A tyrosine on a β-strand marks one edge of a shallow, largely hydrophobic patch on the target, a bacterial helix-turn-helix domain-containing protein. A 76-residue minibinder lays its first helix across this patch. Everything said here about binding, structures and outcomes alike, comes from computational prediction rather than measurement.

Target: MEASRKAKPTRADIAAAARLKAAWAERARSLGITQEKLAHELGITQGAVSQYLNGKIPMNYRTLKVFAAALGIEDTDIRNDLPEQQFSSPASSDDAWDDIVGYSQAAGLGAGAEAAEYAETHSLKFKKTSLRRRGIYGRDLAVYYGKGDSMEPTIKDGDAILFDTSDTRVADGLLYVIQVDGMARPEYFVKRAMVLDTGVYFQSDNPQGDHHWRKPKPMVSKRHPITVVGRVHWIGGWAD

Starting binder: MSDEERRAAAADFLRFDTAKVGFFLKQIGYDLTSEEARDLLLRFLADRKARGLSVTDYPMMDAVAFAVRELRRRAQ

The predicted pose of the binder on its target:
Amino acid sequence: MEASRKAKPTRADIAAAARLKAAWAERARSLGITQEKLAHELGITQGAVSQYLNGKIPMNYRTLKVFAAALGIEDTDIRNDLPEQQFSSPASSDDAWDDIVGYSQAAGLGAGAEAAEYAETHSLKFKKTSLRRRGIYGRDLAVYYGKGDSMEPTIKDGDAILFDTSDTRVADGLLYVIQVDGMARPEYFVKRAMVLDTGVYFQSDNPQGDHHWRKPKPMVSKRHPITVVGRVHWIGGWAD
Amino acid sequence: MSDEERRAAAADFLRFDTAKVGFFLKQIGYDLTSEEARDLLLRFLADRKARGLSVTDYPMMDAVAFAVRELRRRAQ
Repeated sequence: MEASRKAKPTRADIAAAARLKAAWAERARSLGITQEKLAHELGITQGAVSQYLNGKIPMNYRTLKVFAAALGIEDTDIRNDLPEQQFSSPASSDDAWDDIVGYSQAAGLGAGAEAAEYAETHSLKFKKTSLRRRGIYGRDLAVYYGKGDSMEPTIKDGDAILFDTSDTRVADGLLYVIQVDGMARPEYFVKRAMVLDTGVYFQSDNPQGDHHWRKPKPMVSKRHPITVVGRVHWIGGWAD
Repeated sequence: MSDEERRAAAADFLRFDTAKVGFFLKQIGYDLTSEEARDLLLRFLADRKARGLSVTDYPMMDAVAFAVRELRRRAQ
């Protein structure tokens, strides 16, 4: 039972809610967001979203970030006194752009400082509103630069691939970064999932290419088990 | 949920996070076996637990940075 012992919102909590509600009134319709969509993203009821907007319950740091991202505003426009704001992506929270760290295999990288420098020179910037429209803002995103022709024409050698490492649920027809085991060292690929009554498989988009993925490979395998690393959302590269 | 189901779920989480750590380390030049990547992840999680931090909710780049520091120490 009881809710009667819950902490009351402070004056600061109420002021933050008022700023949030004003921002919602100004921006939600033009951005195409609803309380119901936001409730699904937060994993709560629509009524709870309404309670945050009306100042009935105080926002924690994560809730604040989700609201601000949805509305395309800075969380510091709403409040800046929550304990974890120093650990949010400080470079990206002040900009309209989110800087997604890119990785590619390069000889000689073995230090954290070198890795950060390499990632900075190979990262890509995405508009926060573009990521939000896709439903992936704030997820554990990374950029990967593919090699080879096994996914042509979908992915060309050297294309950038944006993927979500926190999404490992396999759905039919989607693209995934995968790990294949059973060799001395694991190998990594981008492949398309195929979900059949007999199980989950991964396949090449280019069955005629110079590679060993001419037929789908099962995810469950004693010899070469496959583990999903993340779900691909975006592919980009030069037109030629 | 039975104890067996709980152990299987924990093993699945460990397997997925090991694959992520292994992926990122390979992209920056460390070509590890799955066992080596798993050991580094387990050491990172033990360090987080000792600090009172979550072992199920962490930035992946924190795990990768920890692993790089450990690999550099081992190369001394």

The binder's Phe23 lies among the target's Tyr144, Phe163, Val177, Tyr188 and Val229, with Phe24 alongside. The loop after that helix meets the target's Arg185. Below, all mutations are in the binder, and all residues numbered above 100 belong to the target. The starting design is the first running best.

The short version for Lys20Gly/Phe23Ala is that predicted binding is much worse. Lys20 hydrogen-bonds to the backbone of Thr165, and Phe23 fills the hydrophobic patch. With both side chains stripped away, the binder cannot be placed reliably, plausibly because so much buried surface is gone.

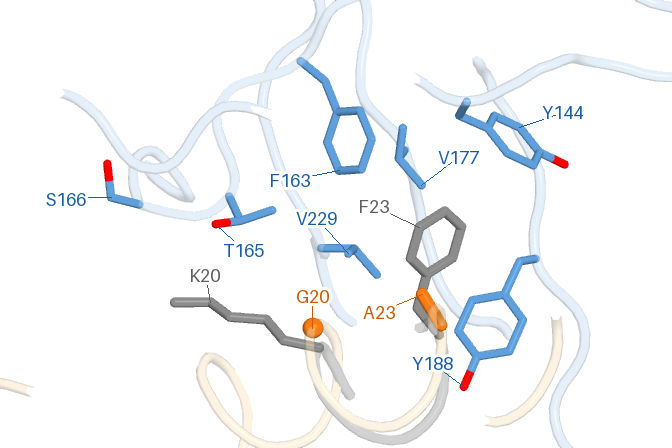
Lys20Gly/Phe23Ala overlaid on the earlier pose near Phe163, Thr165 and Tyr188, with old side chains gray, new ones orange and target residues blue. These views use one predicted model apiece and draw its polar contacts as dashes; only those that persist from model to model count as bonds in the text.

As far as predicted binding goes, Ala19Met/Phe24Trp is detrimental. Methionine keeps alanine's contacts with Gln179 and Thr227 and adds Val228 and Val229. Tryptophan retains Tyr103 and Ala142 but loses Phe163 and Thr165. The binder shifts, and Ser34 loses its hydrogen bond to Asp181, suggesting that the extra bulk displaces the helix.

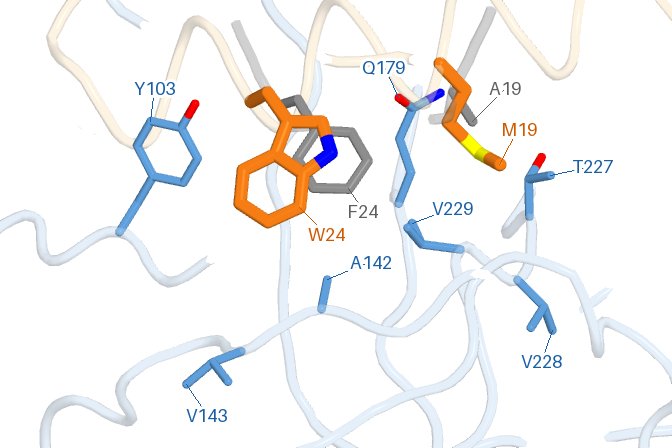
Ala19Met/Phe24Trp with Tyr103, Ala142, Gln179 and Thr227.

With Ala19Arg/Ile28Arg, the binder is predicted to fall far short of the running best. Ala19 sits close against the target, and Ile28 rests on Tyr103 and Ala115. No dependable binding mode emerges, perhaps because long, charged side chains suit these nonpolar contacts poorly.

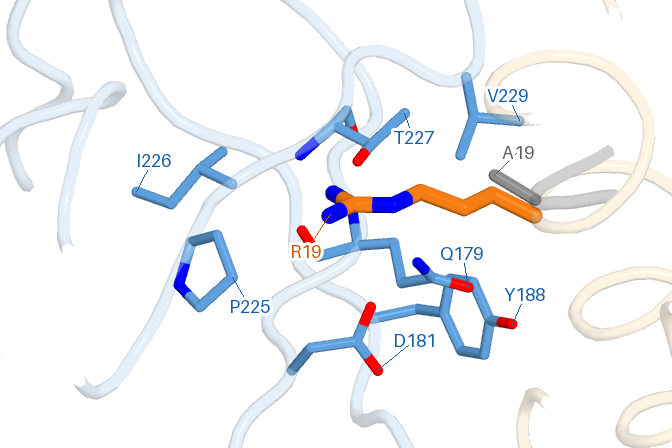
Ala19Arg overlaid on the earlier pose near Gln179, Tyr188 and Thr227.

The predicted effect of Ala19Thr/Gln27Glu on binding, judged against the running best, is a large reduction. Gln27 lies against Tyr103 and Tyr144 and shares a backbone hydrogen bond with Gln105. The variant's position is uncertain. A new charge beside the rings could be responsible, as could a β-branched side chain at 19.

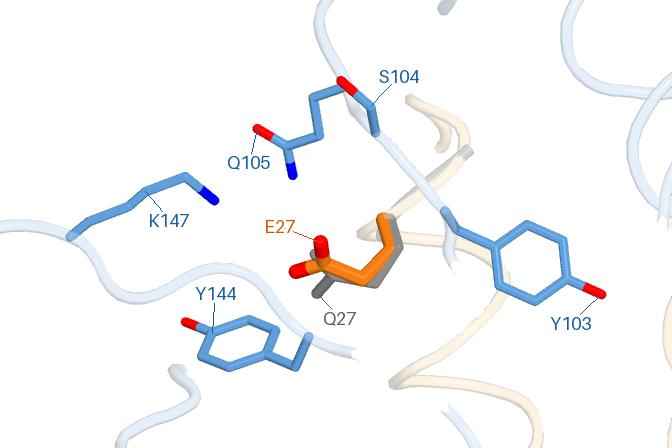
Gln27Glu with Tyr103, Gln105 and Tyr144.

For Phe24Val/Thr33Tyr, the short version is much poorer predicted binding. Phe24 spans Tyr103, Ala142, Phe163 and Thr165, while Thr33, in the loop, leans on Arg185. The model finds no convincing placement. Valine is probably too short to replace the ring, though the tyrosine may also interfere.

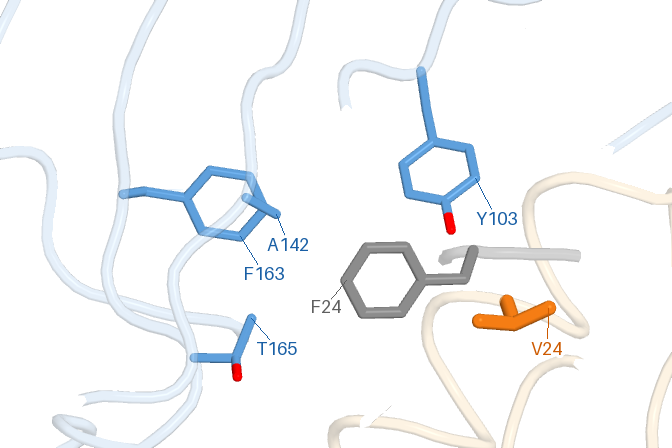
Phe24Val overlaid on the earlier pose near Tyr103, Ala142, Phe163 and Thr165.

Where predicted binding is concerned, Phe23Tyr/Asp31Ser is strongly detrimental. The first mutation adds a hydroxyl in mostly nonpolar surroundings. The second shortens a loop residue that contacts Arg185 and hydrogen-bonds to it through the backbone. The complex is left ill defined, and the cost of burying the hydroxyl is one possible cause.

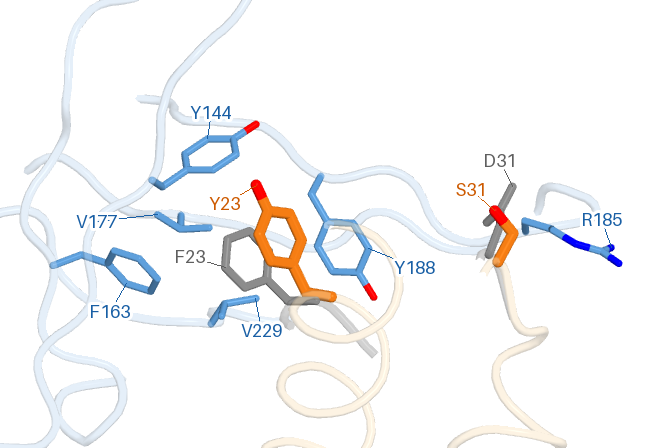
Phe23Tyr/Asp31Ser overlaid on the earlier pose near Phe163, Val177 and Arg185.

Carrying Gly29Tyr/Leu32Trp, the binder greatly underperforms the running best in the prediction. Gly29 only grazes Leu109, and Leu32 brushes Arg185 and Pro186, yet the variant cannot be docked with any certainty. Such light contacts explain little, but the loop may need glycine's flexibility or lack room for large rings.

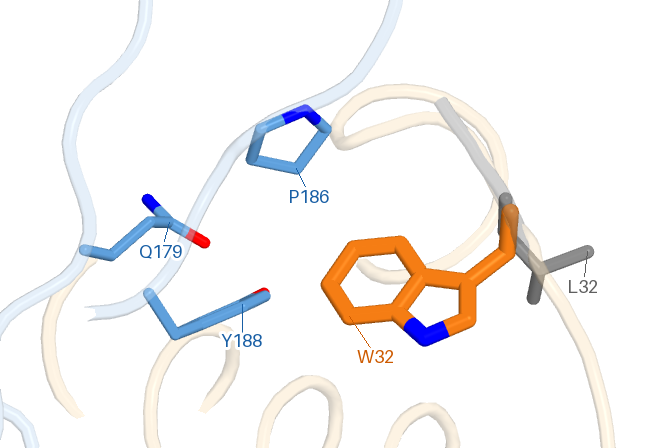
Leu32Trp overlaid on the earlier pose near Gln179, Pro186 and Tyr188.

Gly29Pro/Asp31Tyr brings a large reduction in computed binding relative to the running best. Proline restricts the backbone where glycine left it free, and tyrosine replaces the small acidic residue beside Arg185. No reliable arrangement is found, possibly because the loop is distorted.

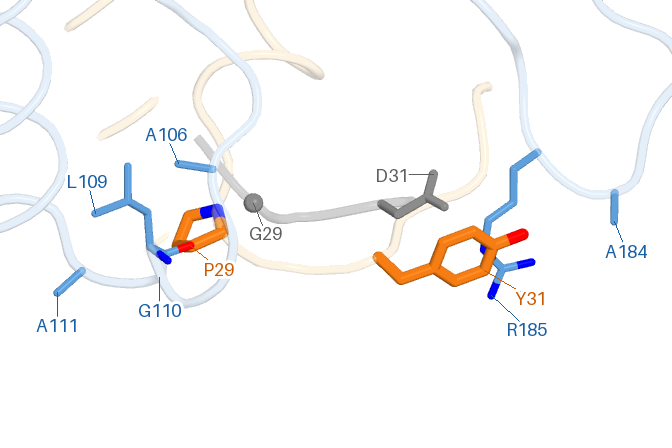
Gly29Pro/Asp31Tyr overlaid on the earlier pose near Leu109 and Arg185.

In short, Lys20Arg/Phe23Ile is expected to bind much worse. Although charge at 20 and hydrophobicity at 23 are preserved, the binder has no well-defined seat. Branched isoleucine may be unable to fill the space of a flat ring, and arginine may not reproduce lysine's bond to Thr165.

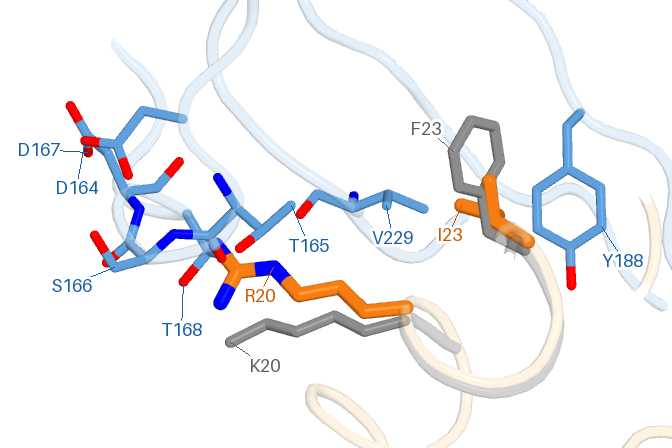
Lys20Arg/Phe23Ile overlaid on the earlier pose near Thr165, Tyr188 and Val229.

For modelled binding, Arg15Gln/Asp31Glu is detrimental. Glutamine keeps the first helix's hydrogen bond to Thr227 and also nestles against that residue. Glutamate keeps the backbone bond to Arg185 but no longer lies against it, and Lys26 loses its bond to the backbone of Pro186. The longer acid may fit the loop less well.

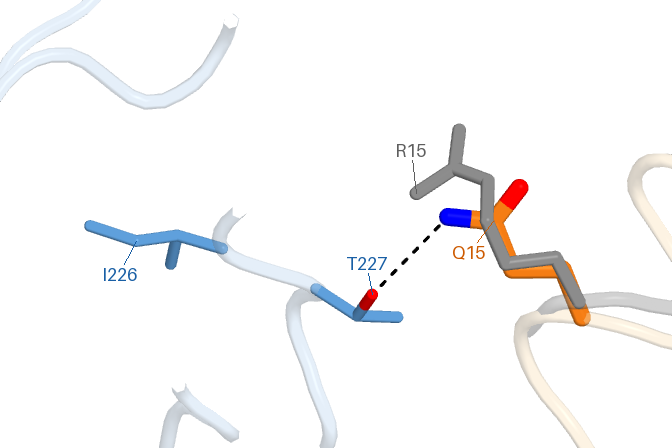
Arg15Gln with Ile226 and Thr227.

With Phe24Tyr/Leu32Val, the design is expected to underperform the running best. Tyrosine adds a hydroxyl to the ring lying against Ala142 and Phe163, and valine shortens a loop residue at the fringe of the interface. The variant's placement is doubtful, so an unwelcome polar group at 24 is only a conjecture.

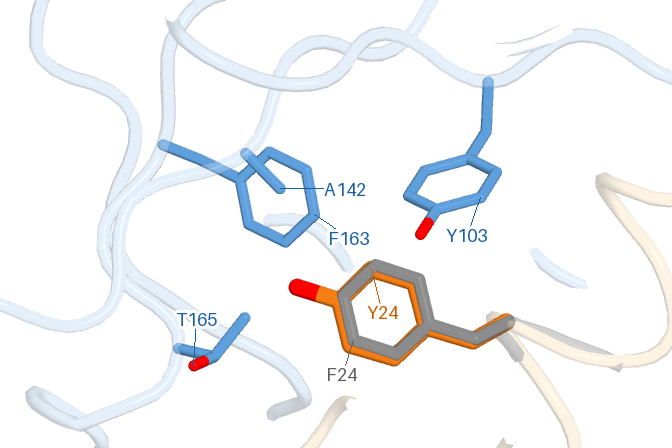
Phe24Tyr overlaid on the earlier pose near Tyr103, Ala142 and Phe163.

Judged against the running best, the predicted effect of Phe16Thr/Lys26Leu is an improvement. Phe16 rests on Thr227, whereas threonine only skims Thr168, Thr227 and Val228. Leucine gives up lysine's bond to Pro186 but stays against Tyr188, where an uncharged, nonpolar side chain may suit the ring better. Both mutations are carried forward.

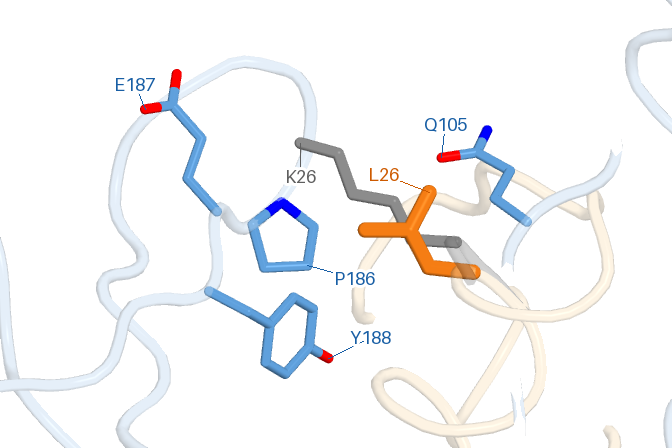
Lys26Leu with Pro186 and Tyr188.

The short version for Thr16Ile/Pro59Arg is better predicted binding. Isoleucine restores firm contact with Thr227. Pro59 has no steady partner, but arginine just reaches Asp140, and the neighboring Met60, in the third helix, gains a backbone hydrogen bond to that aspartate. These gains apparently outweigh Ile28's lost contact with Tyr103, and both mutations join the running best.

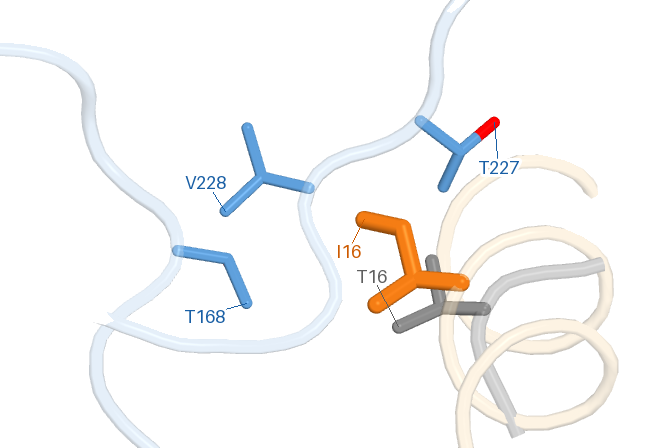
Thr16Ile with Thr168, Thr227 and Val228.

As far as computed binding goes, Arg15Phe/Asp31Leu is highly detrimental. Phenylalanine cannot hydrogen-bond to Thr227 and scarcely reaches it, while leucine stays against Arg185 without the backbone bond. Ala19 gains a backbone bond to Tyr188 and Ile28 regains Tyr103, but Met61 leaves Ala119. The two lost hydrogen bonds probably dominate.

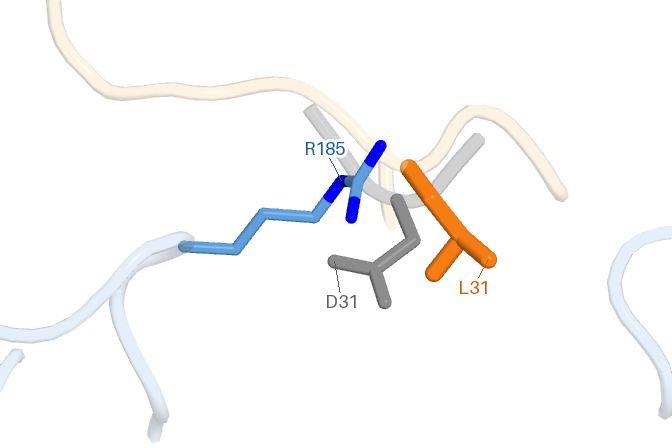
Asp31Leu with Arg185.

Assessed with Arg15Pro/Leu26Met, the binder is predicted to lag far behind the running best. Methionine meets Tyr188 as leucine does. Proline, however, forfeits the bond to Thr227 and tends to disrupt helices, making it the likelier cause.

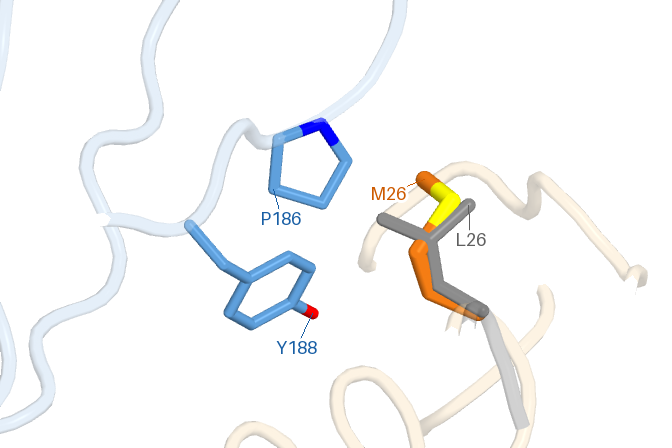
Leu26Met with Pro186 and Tyr188.

The expected effect of Ala19Gly/Asp31Glu is a steep drop in binding from the running best. Alanine's contacts with Gln179 and Thr227 give way to faint ones with Gln179, Tyr188 and Val229. Glutamate again keeps only the backbone bond to Arg185, and Thr33 loses that residue too. Both helix and loop appear to sit more loosely.

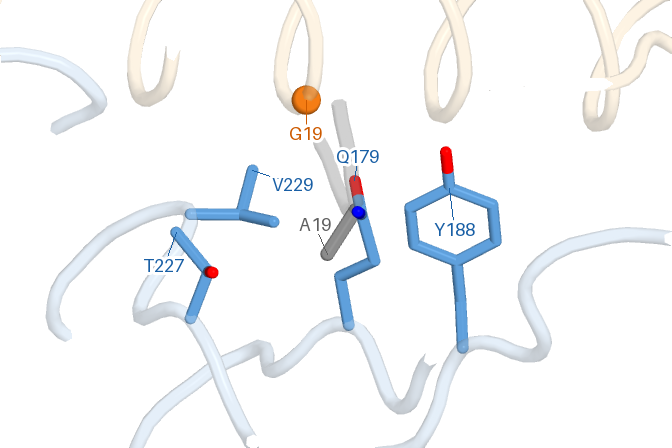
Ala19Gly with Gln179, Tyr188, Thr227 and Val229.

In brief, Asp31Asn/Ser34Thr is predicted to bind better. Asparagine, close to aspartate in size and shape, keeps both the close contact and the backbone bond with Arg185, so a negative charge seems unnecessary. Threonine, in the second helix, keeps serine's hydrogen bond to Asp181. The unchanged contacts do not explain the gain. Both mutations are kept.

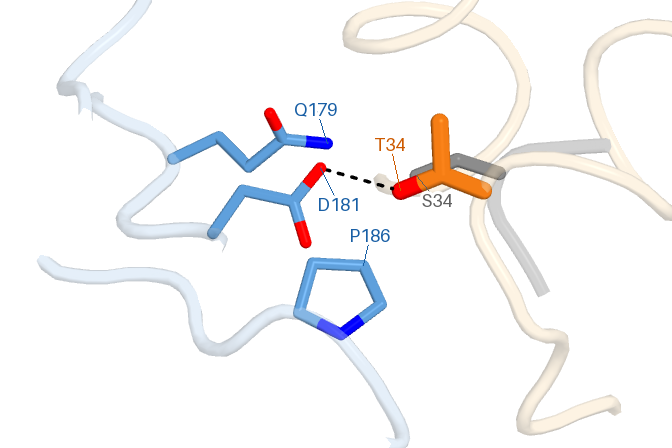
Ser34Thr with Gln179, Asp181 and Pro186.

The best design overall is therefore Phe16Ile/Lys26Leu/Asp31Asn/Ser34Thr/Pro59Arg. It is predicted to bind far better than the starting design, and its interface is modelled with confidence.

Final binder: MSDEERRAAAADFLRIDTAKVGFFLLQIGYNLTTEEARDLLLRFLADRKARGLSVTDYRMMDAVAFAVRELRRRAQ

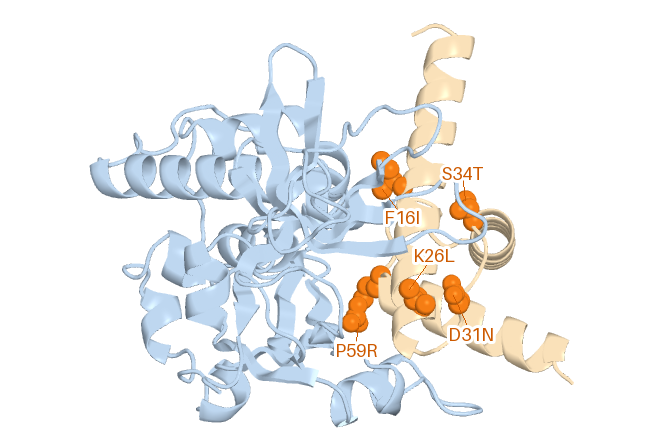
The final complex, with the target pale blue, the binder pale orange and side chains that differ from the start as orange spheres.

Because the mutations come in pairs, preferences at single positions remain inferences. The predictions favor a first helix with phenylalanines at 23 and 24 covering the patch around Phe163, and a small alanine at 19 against Gln179 and Thr227. Around this core they favor aliphatic side chains: Ile16 on Thr227, Leu26 on Tyr188, and Ile28 on Tyr103 and Leu109.

At the rim, the favored contacts are polar. Arg15 bonds to Thr227, Lys20 to the backbone of Thr165, and neutral Gln27 to Gln105 through its own backbone. A compact Asn31 meets Arg185, and a hydroxyl at 34 meets Asp181. The third helix adds bonds from the Met60 backbone to Asp140 and from Arg72 to the backbone of Leu109 and Gly110.

The predictions disfavor replacing either phenylalanine, even with another aromatic residue, enlarging or removing the methyl group at 19, and giving up the hydrogen bond at 15. They also weigh against proline or large rings in the loop, and against side chains at 31 that depart from the size and shape of aspartate and asparagine.